The target is the tail assembly chaperone from unclassified Caudoviricetes.

Target sequence: MDDNVTQFRDTNVNRYGQDRPAAIPDFPVQIGDSPVVNVHEPDAGTVMDIEEATTTRAVLQLFFGDDYADIEEHLNSLHPTVLVDLAGDLSRHFKLNATQTRVNRAERRRQQRAR

Starting antibody Fv, numbered sequentially along each chain: VH: EVKLEESGGGLVQPGGSMKLSCAASGFTFRLNKMDWVRQSPEKGLEWVAEIRRISGEIAIHYAESVKGRFTVSRDDSKSSVYLQMNSLRAEDTGIYYCSGTPFQYWGQGTLVTVSA VL: QVVLTQSPGIMSASPGEKVTITCSASSSVRDVYWFQQKPGTSPKLWIYSTNLLASGVPARFRGSGSGTSYSLTISRMEAEDAATYYCQQKSGNIRTFGGGTKLEIK

In silico complex, binder last:
Amino acid sequence: MDDNVTQFRDTNVNRYGQDRPAAIPDFPVQIGDSPVVNVHEPDAGTVMDIEEATTTRAVLQLFFGDDYADIEEHLNSLHPTVLVDLAGDLSRHFKLNATQTRVNRAERRRQQRAR
Amino acid sequence: EVKLEESGGGLVQPGGSMKLSCAASGFTFRLNKMDWVRQSPEKGLEWVAEIRRISGEIAIHYAESVKGRFTVSRDDSKSSVYLQMNSLRAEDTGIYYCSGTPFQYWGQGTLVTVSA
Amino acid sequence: QVVLTQSPGIMSASPGEKVTITCSASSSVRDVYWFQQKPGTSPKLWIYSTNLLASGVPARFRGSGSGTSYSLTISRMEAEDAATYYCQQKSGNIRTFGGGTKLEIK
């Protein structure tokens, strides 16, 4: 029995993921005399996890992935402002600051309006 | 300049024991991961073990082929890493390298021969 | 554990030829590392994180790949490039090497 087949059209499907834009270049990092680790552009899932992260350590763990353990002790020995600078540099390089900043500004504006 | 020097290799009978040492200099030893890698004509390069710190605590991992027979340790005050090898088999024969910060620095290796 | 299969096992190339050595992983890996070894010497880290040349490695070398398929390419073979090349990966806390590719000069 033909119930609604004629009203559905495959041409109305919005399709994503067939082509991917050119990747942002890798970000190689060395901490003192640590190994050089090469940070690749995060995928969308990792970007969303970074946006939800609440600590510098969580952000760095997400960028470095499995390589984090190779440099963790070098990172732990740094002055704290260097850790914040590194996380910021990674976010700016991969263009995540613009997205995070817009979300943070929107939230601050909602809070200010409630006053 | 980074230097790694292995020692302690030699001839040993099957079932025997041997301890290898690796003395390191020229980098921040206590912060860096150290590895043991061995090489034989039959198997090529084979990773054996790592020793590092995770969250300030010593963490150690072994290749399945040596688990339960080999023990890796380090002495940060002497900038040295060690490999205690027990229950040795003919298949453990090879050149044993220590390597620093994963694999950027290699010693010259020490030969271990397990033969009756 | 992840098995790395290198191809070819042995090859020869004339000076100036393009050389490609492959490393196939039994399951997807994040990165592959390449080592060069000449007879009587220790291995040297040659390419790390798939595509980053180690210090002192000539620009004619290139690393590439993702997932299960990786390669080392020499744009123009030189006599000094004759060596054995090994790929390596890390999965969890375990590292494995490929079986090696012996590259000879014709």

Every structure and every effect on binding described here comes from computation, not experiment.

## Heavy-chain L31K

The L31K substitution replaces heavy-chain Leu31, a CDR-H1 residue that rests against target Glu73 and His74. Relative to the starting design, predicted binding deteriorates, and leucine stays. The mutant cannot be placed reliably on the target, so its contacts are unknown. Leucine's nonpolar packing may be worth more here than a positive charge near Glu73.

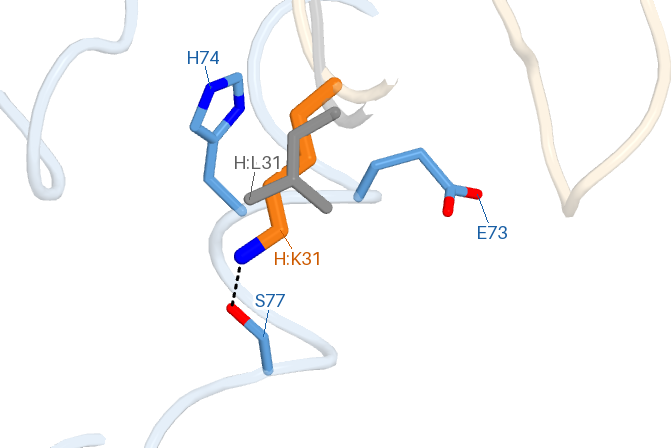
Heavy-chain L31K beside target Glu73, His74 and Ser77, with the old side chain gray, the new one orange and target residues blue. In every panel, a dashed line is a polar contact in that particular model; the description keeps to bonds found in a majority of the models.

## Light-chain R30G

In CDR-L1, R30G removes a side chain that lies against target His40 and forms a salt bridge with Asp67. If this substitution is made, the antibody is expected to bind about equally well, so arginine is retained. Glycine makes no lasting contact, which suggests that the arginine's interactions bring little net benefit.

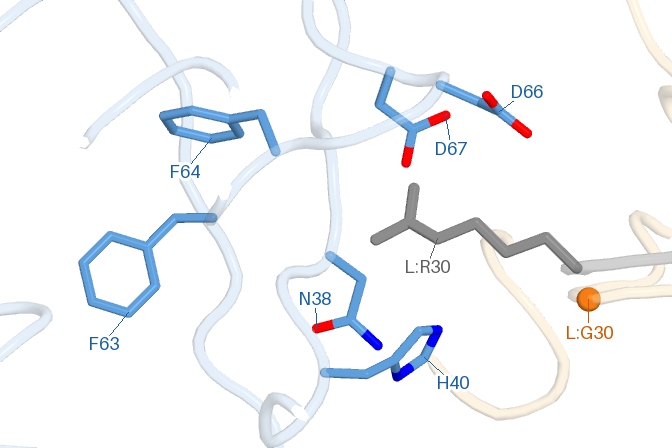
Light-chain R30G with nearby target residues, including His40 and Asp67.

## Light-chain Y48K

Framework Tyr48 of the light chain packs against target Val36. With Y48K, predicted affinity falls, and the mutant is set aside. No dependable model of its complex emerges, but a charged lysine is plausibly a poor neighbor for nonpolar valine.

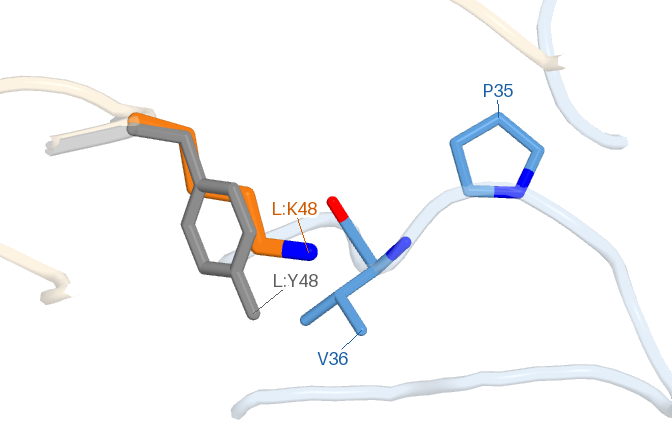
Light-chain Y48K, laid onto the earlier design's pose, beside target Pro35 and Val36.

## Heavy-chain I54S

The I54S substitution alters a CDR-H2 isoleucine that only grazes target Glu72. In silico, it should raise affinity, and this mutant becomes the best design so far. Ser54 hydrogen-bonds to Glu72, whose carboxylate probably suits a small hydroxyl group better than a hydrocarbon. Neighboring contacts also shift and may contribute: heavy-chain Arg52, for example, moves its salt bridge from target Asp70 to Glu72.

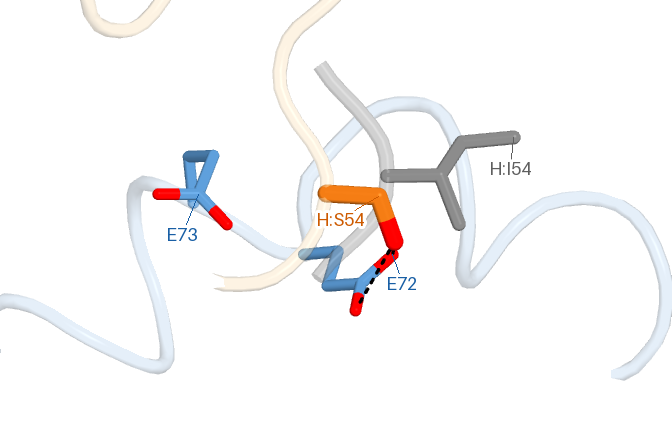
Heavy-chain I54S beside target Glu72 and Glu73.

## Light-chain S91D

In CDR-L3, S91D replaces a serine in marginal contact with target Asp66. Next to the best design so far, the mutant is predicted to bind about as well, and it is not adopted. Aspartate finds no stable partner, and light-chain Arg30 and Asp31 lose some contacts, apparently at little cost.

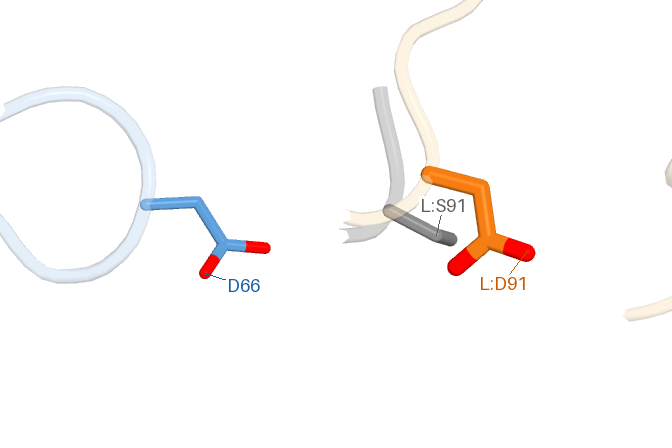
Light-chain S91D beside target Asp66.

## Heavy-chain Q104A

The Q104A substitution shortens a CDR-H3 glutamine that brushes target Ser34, Pro35 and Val36. Computed binding is essentially unchanged, and glutamine stays. Alanine makes no persistent contact, so those glancing interactions probably matter little.

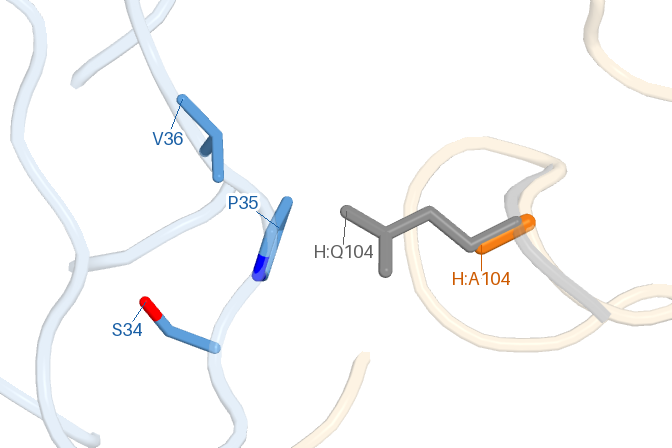
Heavy-chain Q104A beside target Ser34, Pro35 and Val36.

## Heavy-chain T28V

Heavy-chain Thr28 in CDR-H1 hydrogen-bonds to target Asp33 through both backbone and side chain. If T28V is made, the antibody is predicted to bind about equally well, and threonine is kept. Valine preserves the backbone bond and packs against Asp33, suggesting that the hydroxyl is dispensable.

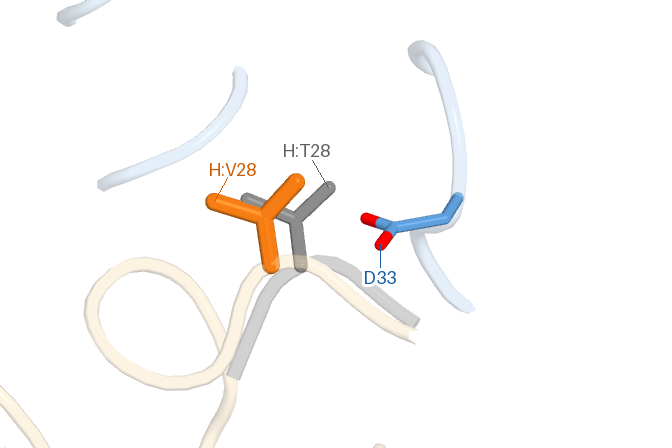
Heavy-chain T28V beside target Asp33.

## Heavy-chain P102W with light-chain Y48N

Heavy-chain P102W replaces a CDR-H3 proline lying against target Pro35 and Asp70, while light-chain Y48N replaces the tyrosine on target Val36. Predicted affinity rises, and both substitutions are carried forward.

Trp102 keeps the packing and adds a hydrogen bond to Asp70, which proline cannot donate. Asn48 hydrogen-bonds to the backbone of Val36. Elsewhere, light-chain Lys90 gains a salt bridge to target Asp67, while heavy-chain Asn32 loses its bonds to target Asp33 and His74. The new polar contacts probably outweigh the losses, but this mutant cannot show each substitution's share.

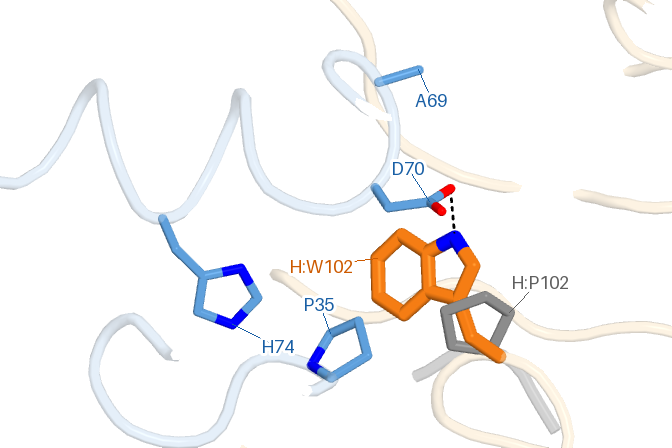
Heavy-chain P102W among target Pro35, Ala69, Asp70 and His74.

## Heavy-chain T28E with light-chain N48Y

Heavy-chain T28E replaces the threonine bonded to target Asp33, and light-chain N48Y replaces the asparagine bonded to the target's Val36 backbone. In silico, the pair should lower affinity, so neither is kept. Glu28 scarcely reaches Asp33, and Tyr48 returns to packing on Val36. Repulsion between the acids, the lost hydrogen bonds, or both could be responsible.

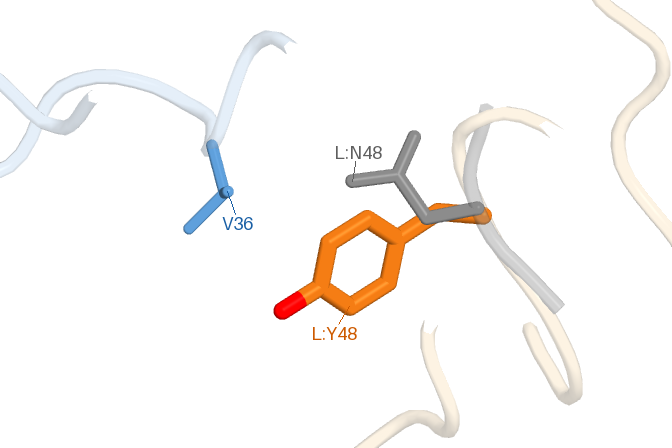
Light-chain N48Y beside target Val36.

## Light-chain K90Y

The K90Y substitution removes a CDR-L3 lysine that forms salt bridges with target Asp67 and Asp70, packs against Asp66 and bonds to its backbone. Next to the best design so far, the mutant is predicted to bind far worse, and lysine stays. Tyrosine holds no steady contact, and gains elsewhere fail to compensate. This acidic cluster appears to need a positive charge at position 90.

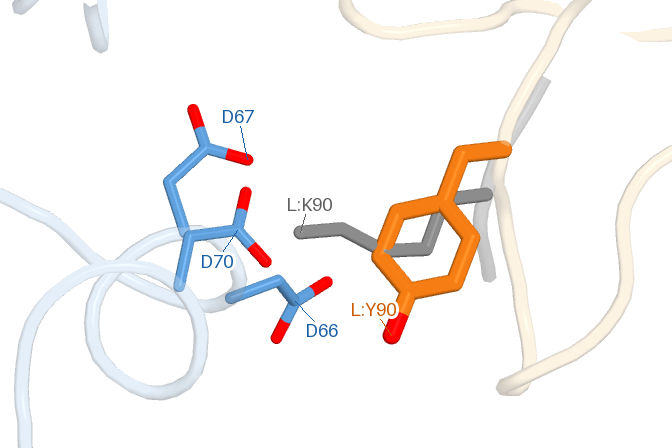
Light-chain K90Y beside target Asp66, Asp67 and Asp70.

## Light-chain N48D

With N48D, the light-chain amide that bonds to the target's Val36 backbone becomes a carboxylate. Modelled binding deteriorates, and asparagine is retained. Aspartate only skims Val36, and heavy-chain Thr28 loses its bond to target Asp33. Because asparagine and aspartate are similar in size, the likely cause is the added charge or the missing hydrogen-bond donor.

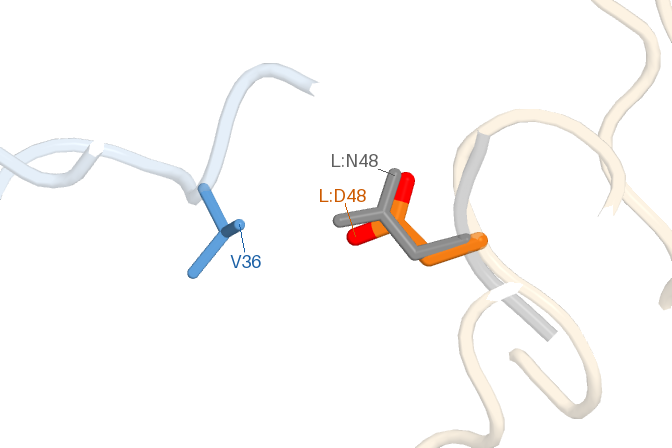
Light-chain N48D beside target Val36.

## Heavy-chain T101H

Heavy-chain Thr101 in CDR-H3 makes only faint contact with target Asp33. If T101H is made, the antibody is expected to bind better, and this mutant becomes the best design so far. His101 hydrogen-bonds to the Asp33 backbone, although heavy-chain Thr28 loses its own bond to that residue. The longer histidine probably spans a gap that threonine cannot.

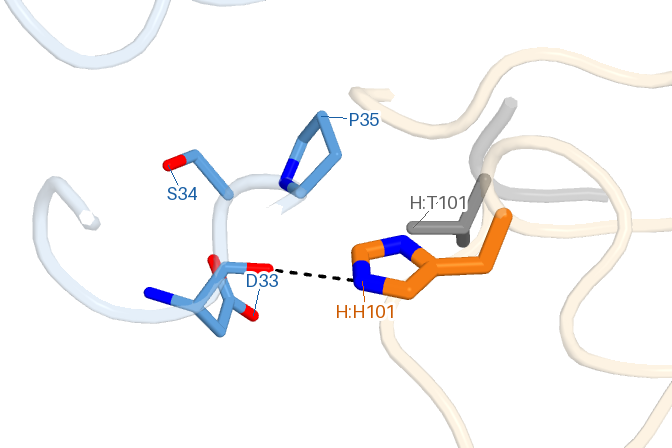
Heavy-chain T101H beside target Asp33, Ser34 and Pro35.

## Light-chain D31A

Light-chain Asp31 in CDR-L1 packs against and hydrogen-bonds to target His40, but also sits near the like charge of target Asp67. With D31A, predicted affinity falls, so aspartate stays. Alanine hardly touches His40, and new contacts from light-chain Arg30 do not make up the loss. Engaging His40 seems to be worth more than relieving the repulsion.

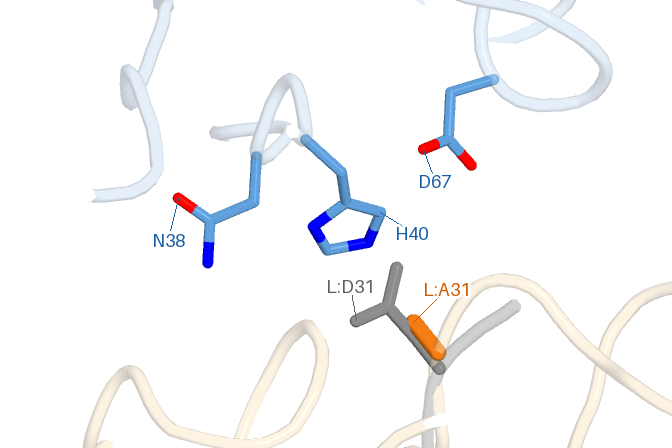
Light-chain D31A beside target Asn38, His40 and Asp67.

## Heavy-chain S55V

In CDR-H2, S55V replaces a serine that bonds to target Glu72 through its hydroxyl and to Glu73 through its backbone. In silico, it should not appreciably alter affinity, and serine remains. Valine keeps the backbone bond and rests against Glu72, which may offset the missing hydroxyl.

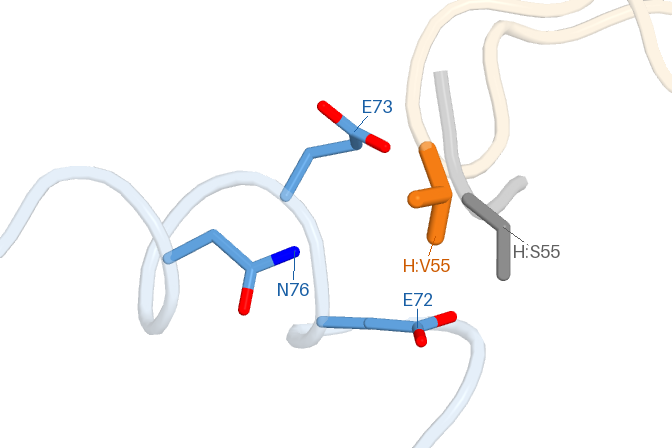
Heavy-chain S55V beside target Glu72, Glu73 and Asn76.

## Light-chain N48Y

Here N48Y is made alone, replacing the light-chain asparagine bonded to the target's Val36 backbone. Next to the best design so far, the mutant is predicted to bind worse, and asparagine is kept. Tyrosine again offers packing without the hydrogen bond. Together with the lysine and aspartate mutants, this suggests a preference for a compact, neutral side chain that can bond to the backbone.

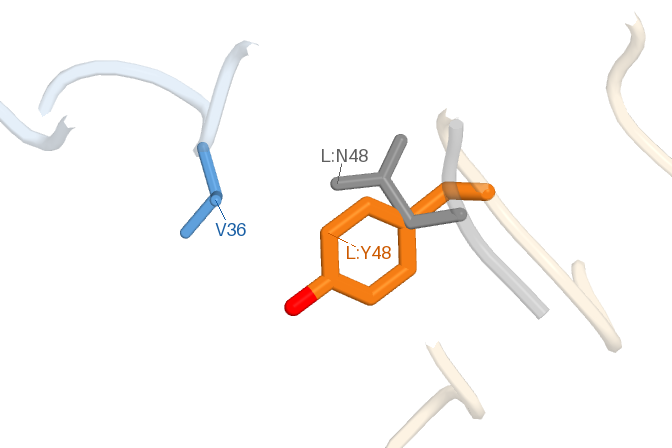
Light-chain N48Y beside target Val36.

## What the predictions favor

The best design overall carries heavy-chain I54S, T101H and P102W with light-chain Y48N. It is predicted to bind far better than the starting design, with moderate confidence in the modelled interface.

Final sequence: VH: EVKLEESGGGLVQPGGSMKLSCAASGFTFRLNKMDWVRQSPEKGLEWVAEIRRSSGEIAIHYAESVKGRFTVSRDDSKSSVYLQMNSLRAEDTGIYYCSGHWFQYWGQGTLVTVSA VL: QVVLTQSPGIMSASPGEKVTITCSASSSVRDVYWFQQKPGTSPKLWINSTNLLASGVPARFRGSGSGTSYSLTISRMEAEDAATYYCQQKSGNIRTFGGGTKLEIK

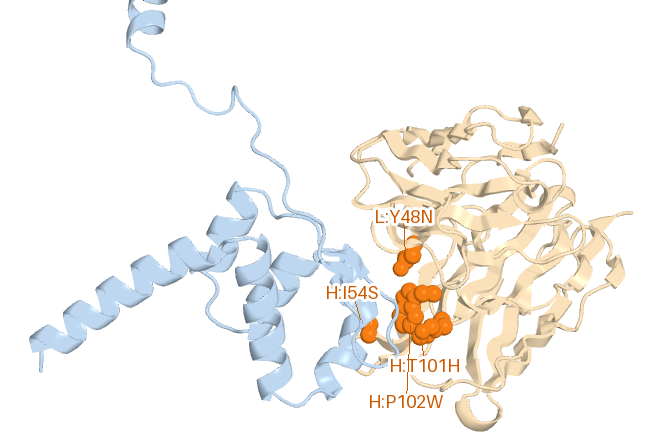
The final complex, with the target pale blue, the antibody pale orange and side chains that differ from the start as orange spheres.

The predictions most strongly favor keeping positively charged light-chain Lys90 against target Asp67 and Asp70. They also favor well-placed hydrogen bonds: from light-chain Asp31 to target His40, light-chain Asn48 to the target's Val36 backbone, heavy-chain Ser54 to target Glu72, and heavy-chain His101 to the target's Asp33 backbone. Heavy-chain Trp102 packs on target Pro35 and bonds to Asp70, although its effect is never tested alone.

The substitutions to avoid are tyrosine at light-chain 90, alanine at light-chain 31, lysine at heavy-chain 31, and a charged residue or tyrosine at light-chain 48. Light-chain positions 30 and 91 and heavy-chain positions 28, 55 and 104 tolerate the single substitutions tried, with no predicted gain.